# Shaping a nanobody against ribosomal protein uL30

The target is large ribosomal subunit protein uL30 from Clostridia: MAETKKPAAKKPAAKKPAVKKAASLTIKLTRSLSGRSEKQIATAQSLGLKKIGDVTVQPDNAQTNGKIAKISHMVLVTKA

The starting binder is a 112-residue nanobody: EVQLVESGGGLVQAGGSLRLSCVASGIIVSTRIIAWYRQPPGNERDWVATIYESEIYYADSVKGRFTVSRDNAKNTLYLQMNSLEPEDTATYYCWDIYTQIWGQGTLVTVSS

In silico complex, binder last:
């Protein structure tokens, strides 16, 4: 009796290191955080922005865009 | 090519209401961060509101009076302005944060 291996069933669980050219956003703080709401300040700082002229590079995803939207009037955004 | 076309401006009495439209082409507004700005005569552009997906943020000066909405089927944003004051007189613009494209604007004049 011969035993034969079947082709592996396709699984969505296959993983590998994410080595890809993700779309990126360059975000520059263009307005002072002074006098802004605590939520706006926290949002800017979560992106690494504290002072006018600070620049951060973040992935172009929903989380980043949600943060940008909250402080949209205080930043300049460029797609990389 | 990305275009944003504002309309609906006009002359309105203080306390009145007006609805502005921003019709977009070349982008899909439901996927973008889009803002309303206004420029009072002789002044810098001021931020009014921003919409992204279901999130909407307003400047303190317009909260409770202005409402942003979106019609995805028409690729259009709206700005409903209620309880208008003379200080709301400005050219109103919509703006896409990524392309940095401004429309030509629509003039709102609020008379007392």
């Amino acid at each position: 009796m011969a035993e034969t291996k079947k082709p592996a069933a396709k699984k969505p669980a296959a993983k590998k290191p994410a080595v890809k050219k993700a779309a990126s956003l360059t975000i520059k703080l263009t307005r002072s955080l002074s006098g802004r709401s605590e939520k706006q300040i926290a949002t800017a700082q979560s992106l690494g922005l504290k002072k006018i002229g600070d620049v951060t590079v973040q992935p172009d995803n929903a989380q980043t865009n949600g943060k940008i939207a909250k402080i949209s009037h205080m930043v300049l955004v460029t797609k990389a | 090519e990305v275009q944003l076309v504002e309309s609906g401006g006009g002359l309105v009495q203080a306390g009145g209401s007006l609805r502005l439209s921003c019709v977009a082409s070349g982008i899909i507004v439901s996927t973008r961060i889009i803002a309303w700005y206004r420029q009072p005569p002789g002044n810098e552009r001021d931020w009014v509101a921003t919409i992204y997906e279901s999130e909407i943020y307003y400047a303190d000066s317009v909260k409770g009076r202005f409402t942003v909405s979106r019609d995805n089927a028409k690729n259009t944003l709206y700005l409903q302005m209620n309880s208008l004051e003379p200080e709301d007189t400005a050219t109103y613009y919509c703006w896409d944060i990524y392309t940095q494209i401004w429309g030509q604007g629509t003039l709102v004049t609020v008379s007392s």

The site combines helical target residues, including Asn65, Gly66, Ile68, Ala69 and Lys70, with a loop carrying Ser72 and His73 and strand residues such as Leu25, Val77 and Lys79. The nanobody meets it with all three binding loops (CDRs) and framework Trp47. Numbering is sequential along each chain, with no antibody scheme.

All structures and effects on binding here come from computation, not experiment. Each mutant is built from and compared with the current lead, initially the starting binder.

## 1. Thr50His

Binder Thr50, in CDR2, rests against target Ala69 and Ser72 and hydrogen-bonds to the serine. Does Thr50His weaken binding?

Yes, the prediction drops sharply, and no reliable complex emerges. The ring may be too bulky for a spot that suits a small hydroxyl side chain.

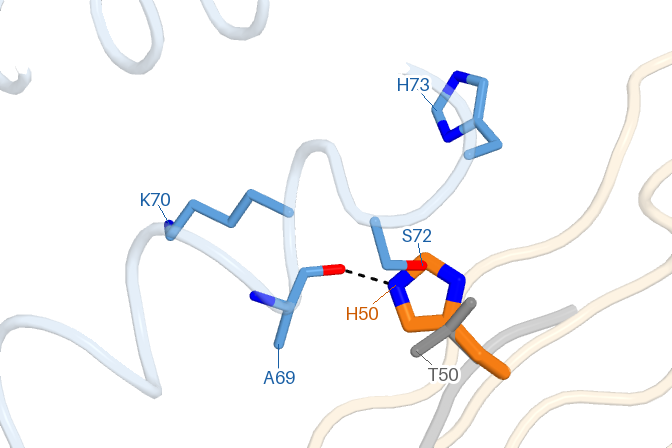
Thr50His near target Ala69, Ser72 and His73, with the old side chain gray, the new one orange and target residues blue. In every panel, a dashed line is a polar contact in that particular model; some don't hold up in repeat predictions, and the text doesn't count them.

## 2. Tyr98Arg

Binder Tyr98, in CDR3, touches target Leu25, Val77 and Lys79 and hydrogen-bonds to Asn65. What is your call on Tyr98Arg: keep, cut or indifferent?

Keep; predicted binding improves, making this the current lead. Arginine retains the Leu25 contact and forms a salt bridge with target Asp60, which plausibly outweighs the lost contacts.

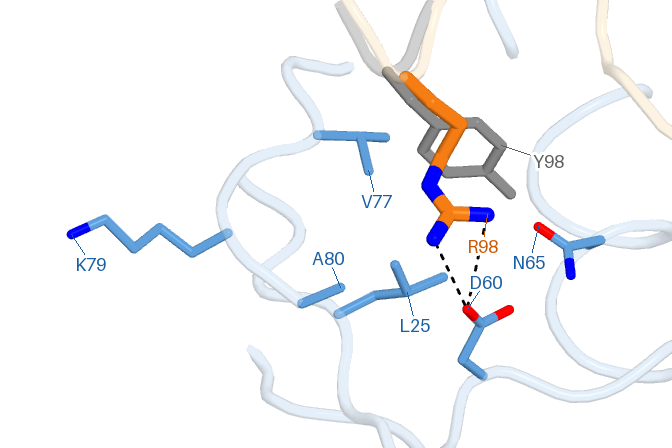
Tyr98Arg among target Leu25, Asp60, Asn65, Val77 and Lys79.

## 3. Thr50Gln

Binder Thr50 supplies the hydrogen bond to target Ser72, beside Ala69. Should we keep or toss Thr50Gln?

Toss; predicted binding is far worse, with no dependable placement. Glutamine can also hydrogen-bond, but its amide probably reaches too far.

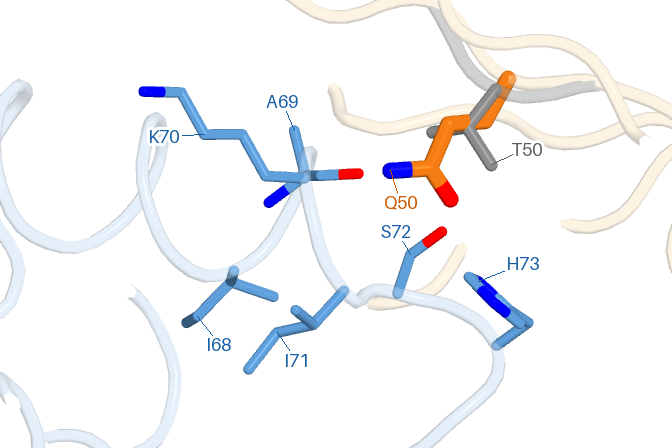
Thr50Gln laid onto the earlier pose, near target Ala69 and Ser72.

## 4. Ile33Val/Arg98Tyr

Binder Ile33, in CDR1, lies against target Asn65, Ile68 and Ala69, while Arg98 touches Leu25 and pairs with Asp60. Does Ile33Val/Arg98Tyr strengthen or weaken the complex?

It weakens the modelled complex and is dropped. The shorter valine loses Ile68, and tyrosine trades the salt bridge for a hydrogen bond to Asn65. Undoing the earlier gain at 98 could explain the decline, so valine's share is unclear.

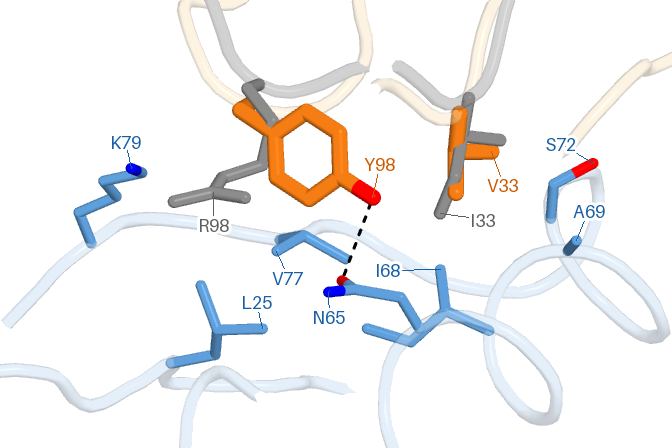
Ile33Val/Arg98Tyr with target Leu25, Asn65, Ile68 and Ala69.

## 5. Ile97Leu

Binder Ile97, in CDR3, contacts target Ser72 and Val77. Does Ile97Leu reduce binding?

No, predicted binding roughly holds, and the current lead keeps isoleucine. Leucine preserves both contacts and adds Ile68 without evident benefit. Either hydrophobic shape seems to fit.

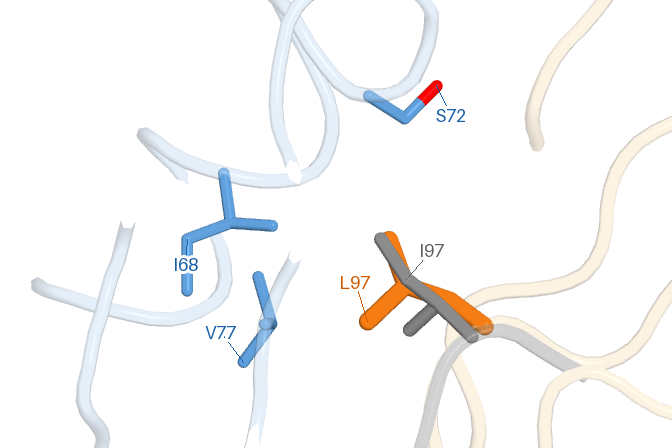
Ile97Leu beside target Ile68, Ser72 and Val77.

## 6. Tyr52Ile/Gln100Tyr

Binder Tyr52, in CDR2, covers target Asn65, Gly66 and Ala69, and CDR3 Gln100 hydrogen-bonds to the backbone of Val77. Does Tyr52Ile/Gln100Tyr weaken binding?

Yes, severely in the prediction, so both mutations are discarded. The binder finds no convincing position. Losing either the tyrosine or the amide's hydrogen bond could be responsible.

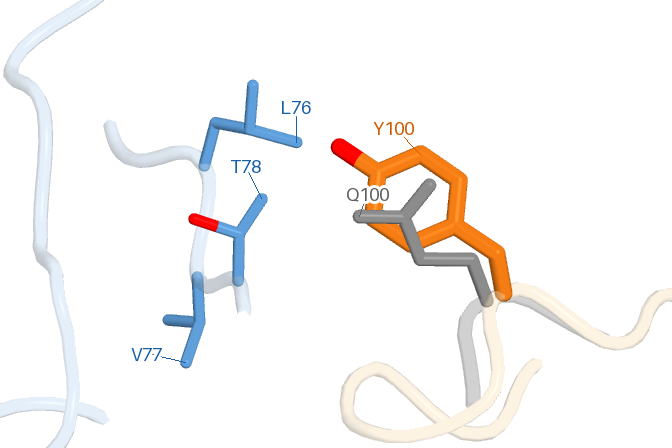
Gln100Tyr laid onto the earlier pose, near target Leu76, Val77 and Thr78.

## 7. Tyr52Phe

Binder Tyr52 lies over target Asn65, Gly66 and Ala69, where glycine leaves room for a ring. Would you keep Tyr52Phe, cut it or be indifferent?

Cut; computed binding worsens greatly. Phenylalanine touches the same three residues, so the contacts do not explain the loss. The missing hydroxyl apparently matters, although no hydrogen bond from it to the target is seen.

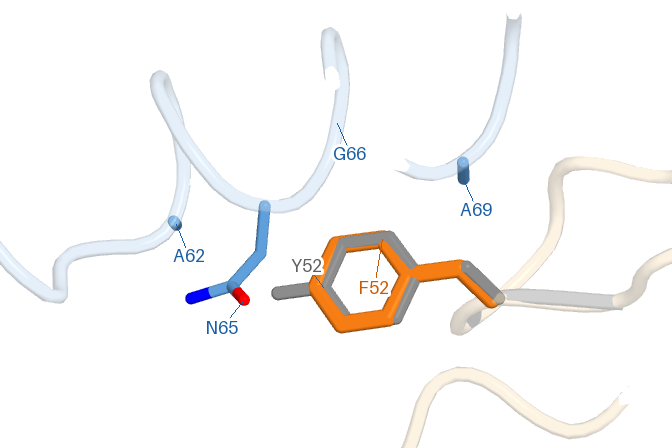
Tyr52Phe beside target Ala62, Asn65, Gly66 and Ala69.

## 8. Ile33Met/Tyr57Arg

Binder Ile33 meets target Asn65, Ile68 and Ala69, while CDR2 Tyr57 leans on Ala69 and Lys70. Is Ile33Met/Tyr57Arg one to keep or toss?

Toss; expected binding falls steeply, and the docking is uncertain. Two flexible chains may cover the helix less snugly, and arginine brings positive charge near Lys70. Their effects cannot be separated.

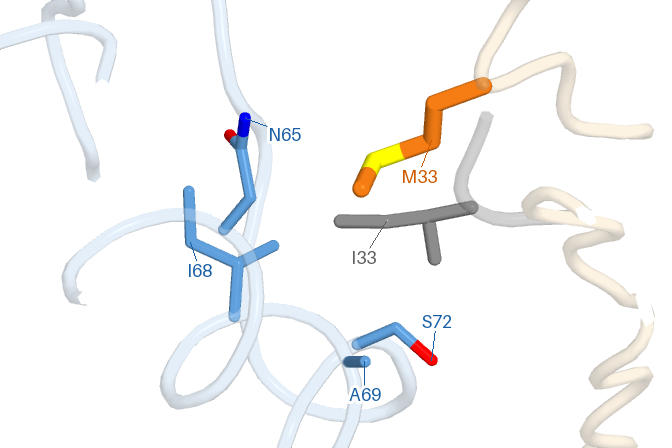
Ile33Met near target Asn65, Ile68, Ala69 and Ser72.

## 9. Tyr52Gln/Tyr57Gln

Binder Tyr52 and Tyr57 together span target Asn65, Gly66, Ala69 and Lys70. Does Tyr52Gln/Tyr57Gln strengthen or weaken the complex?

It greatly weakens the predicted complex and is set aside. No trustworthy arrangement remains. Glutamines are polar but probably cannot replace the tyrosines' broad faces, and either change might suffice.

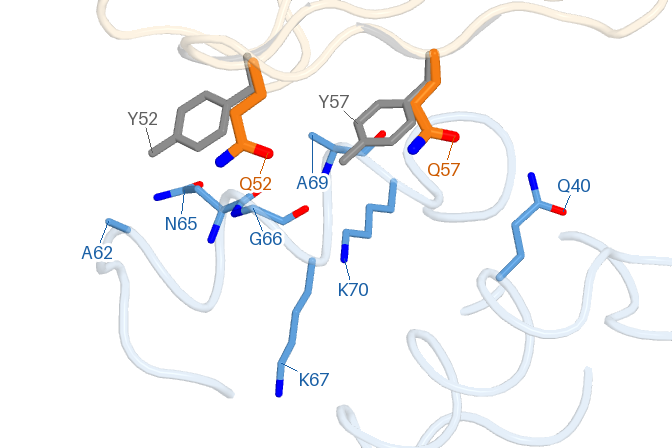
Tyr52Gln/Tyr57Gln laid onto the earlier pose, near target Asn65, Gly66, Ala69 and Lys70.

## 10. Tyr52Trp

Binder Tyr52 sets a single ring against target Asn65, Gly66 and Ala69. Does Tyr52Trp reduce binding?

Yes, predicted binding is much reduced, so tyrosine stays. The binding geometry becomes unreliable, suggesting that aromatic character is insufficient without tyrosine's shape and hydroxyl.

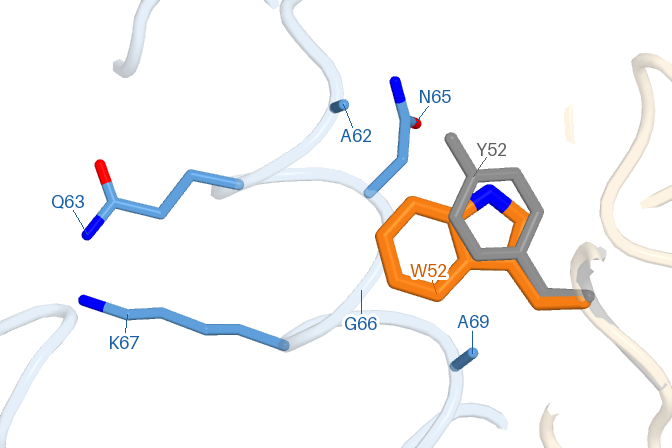
Tyr52Trp laid onto the earlier pose, near target Asn65, Gly66 and Ala69.

## 11. Glu55Lys/Arg98Leu

Binder Glu55, in CDR2, only grazes target Lys70, while Arg98 touches Leu25 and forms the Asp60 salt bridge. Does Glu55Lys/Arg98Leu weaken binding?

No, it strengthens predicted binding and becomes the current lead. Lys55 makes no lasting target contact. Leu98 gives up arginine's partners and settles against target Thr78 and Lys79, whose side chains offer nonpolar carbons. That packing may help, as may the altered charge at 55; neither mutation is tested alone.

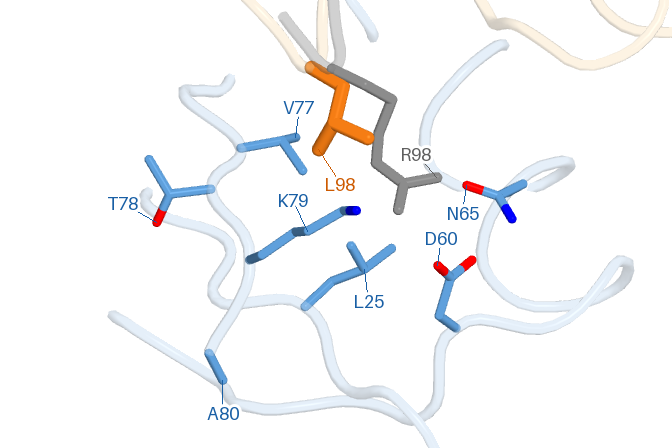
Arg98Leu among target Leu25, Asp60, Thr78 and Lys79.

## 12. Tyr52Lys

In the new lead, binder Tyr52 still covers target Asn65, Gly66 and Ala69. What is your call on Tyr52Lys: keep, cut or indifferent?

Cut; modelled binding is far poorer, with no well-defined complex. A slender, charged chain seems a poor substitute for tyrosine on this uncharged patch.

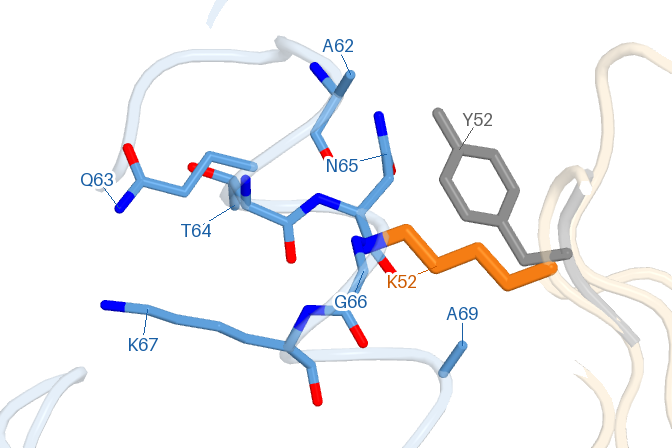
Tyr52Lys laid onto the earlier pose, near target Asn65, Gly66 and Ala69.

## 13. Tyr52Arg/Tyr57Phe

Binder Tyr52 touches target Asn65 and Gly66 and shares Ala69 with Tyr57, which also reaches Lys70. Should we keep or toss Tyr52Arg/Tyr57Phe?

Toss; predicted binding suffers badly, and the binder's placement is unresolved. Phenylalanine preserves the ring at 57, which makes arginine the likelier cause, but this pair cannot establish that.

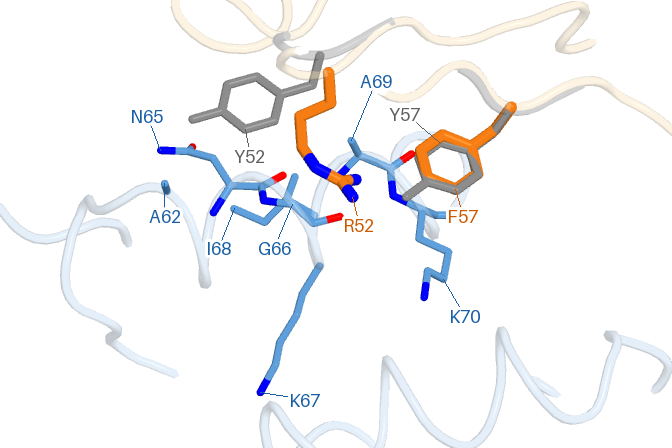
Tyr52Arg/Tyr57Phe laid onto the earlier pose, near target Asn65, Gly66, Ala69 and Lys70.

## 14. Thr50Phe/Tyr57Glu

Binder Thr50 hydrogen-bonds to target Ser72 and touches Ala69, while Tyr57 contacts Ala69 and Lys70. Does Thr50Phe/Tyr57Glu strengthen or weaken the complex?

It weakens the computed complex drastically and is dropped. Glutamate could in principle pair with Lys70, but no credible structure shows this. Crowding at 50, losing the ring at 57, or both may be responsible.

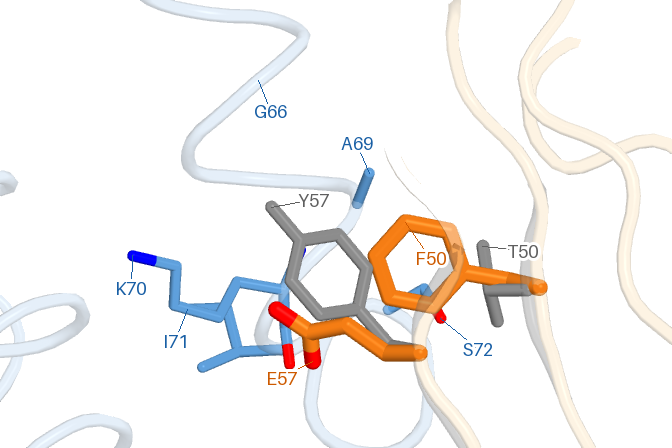
Thr50Phe/Tyr57Glu laid onto the earlier pose, near target Ala69, Lys70 and Ser72.

## 15. Thr50Ile

Binder Thr50 fits its branched side chain against target Ala69 and Ser72. Does Thr50Ile reduce binding?

Yes, predicted binding falls heavily, so threonine stays. Again the docking is unreliable. Isoleucine keeps the branching but is larger and cannot make the side-chain hydrogen bond, suggesting that size, the hydroxyl or both matter.

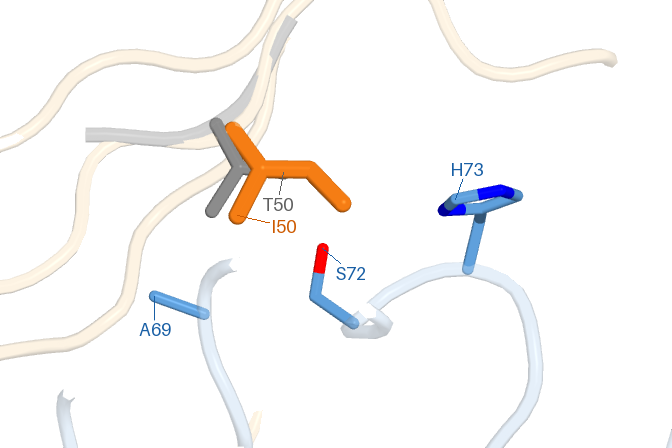
Thr50Ile laid onto the earlier pose, near target Ala69, Ser72 and His73.

## 16. Tyr52Arg

Binder Tyr52 rests on the target helix at Asn65, Gly66 and Ala69. Does Tyr52Arg on its own weaken binding?

Yes, it is predicted to weaken it greatly, and the current lead stands. No reliable complex forms, so arginine's flat, charged tip apparently cannot stand in for tyrosine. This mutation is enough to account for mutant 13's decline, leaving the effect of Tyr57Phe unknown.

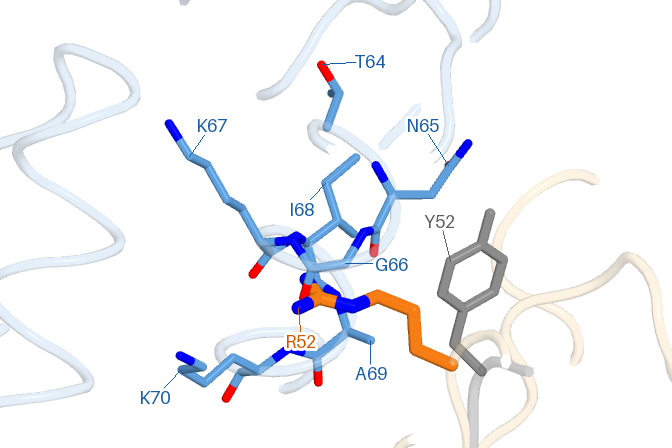
Tyr52Arg laid onto the earlier pose, near target Asn65, Gly66, Ala69 and Lys70.

## What this target wants from a binder

The best design is mutant 11, which differs from the start by Glu55Lys/Tyr98Leu: EVQLVESGGGLVQAGGSLRLSCVASGIIVSTRIIAWYRQPPGNERDWVATIYESKIYYADSVKGRFTVSRDNAKNTLYLQMNSLEPEDTATYYCWDILTQIWGQGTLVTVSS

Its predicted binding is far better than the starting binder's, and its interface is modelled with confidence.

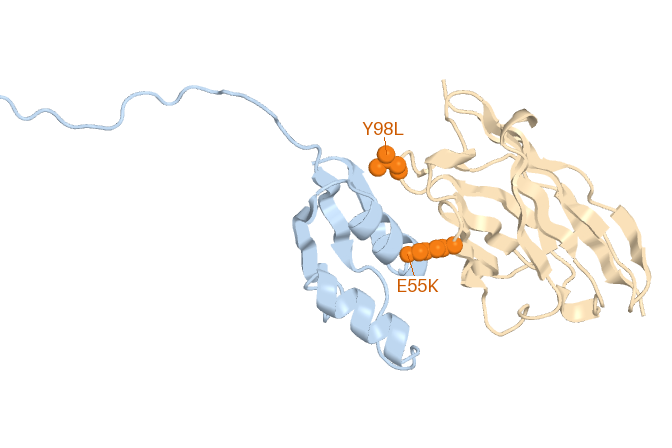
The final complex, with the target pale blue, the binder pale orange and side chains that differ from the start as orange spheres.

The predictions favor a closely fitted cluster around target Ala69. Binder Thr50 provides a small side chain that hydrogen-bonds to Ser72, and Tyr52 covers Asn65 and Gly66. Hydrophobic Ile33 and aromatic Tyr57 complete the cluster, though neither is mutated alone. Nearby, binder Trp47 contacts target His73, and Gln100 now rests against Leu76.

There is more freedom toward the target's strands. Binder position 97 accepts isoleucine or leucine against Val77. At 98, arginine reaching Asp60 is predicted to beat tyrosine, and leucine against Thr78 and Lys79 does better still when accompanied by Lys55.

The predictions argue most strongly against larger side chains at binder position 50 and against replacing Tyr52, even with another aromatic residue.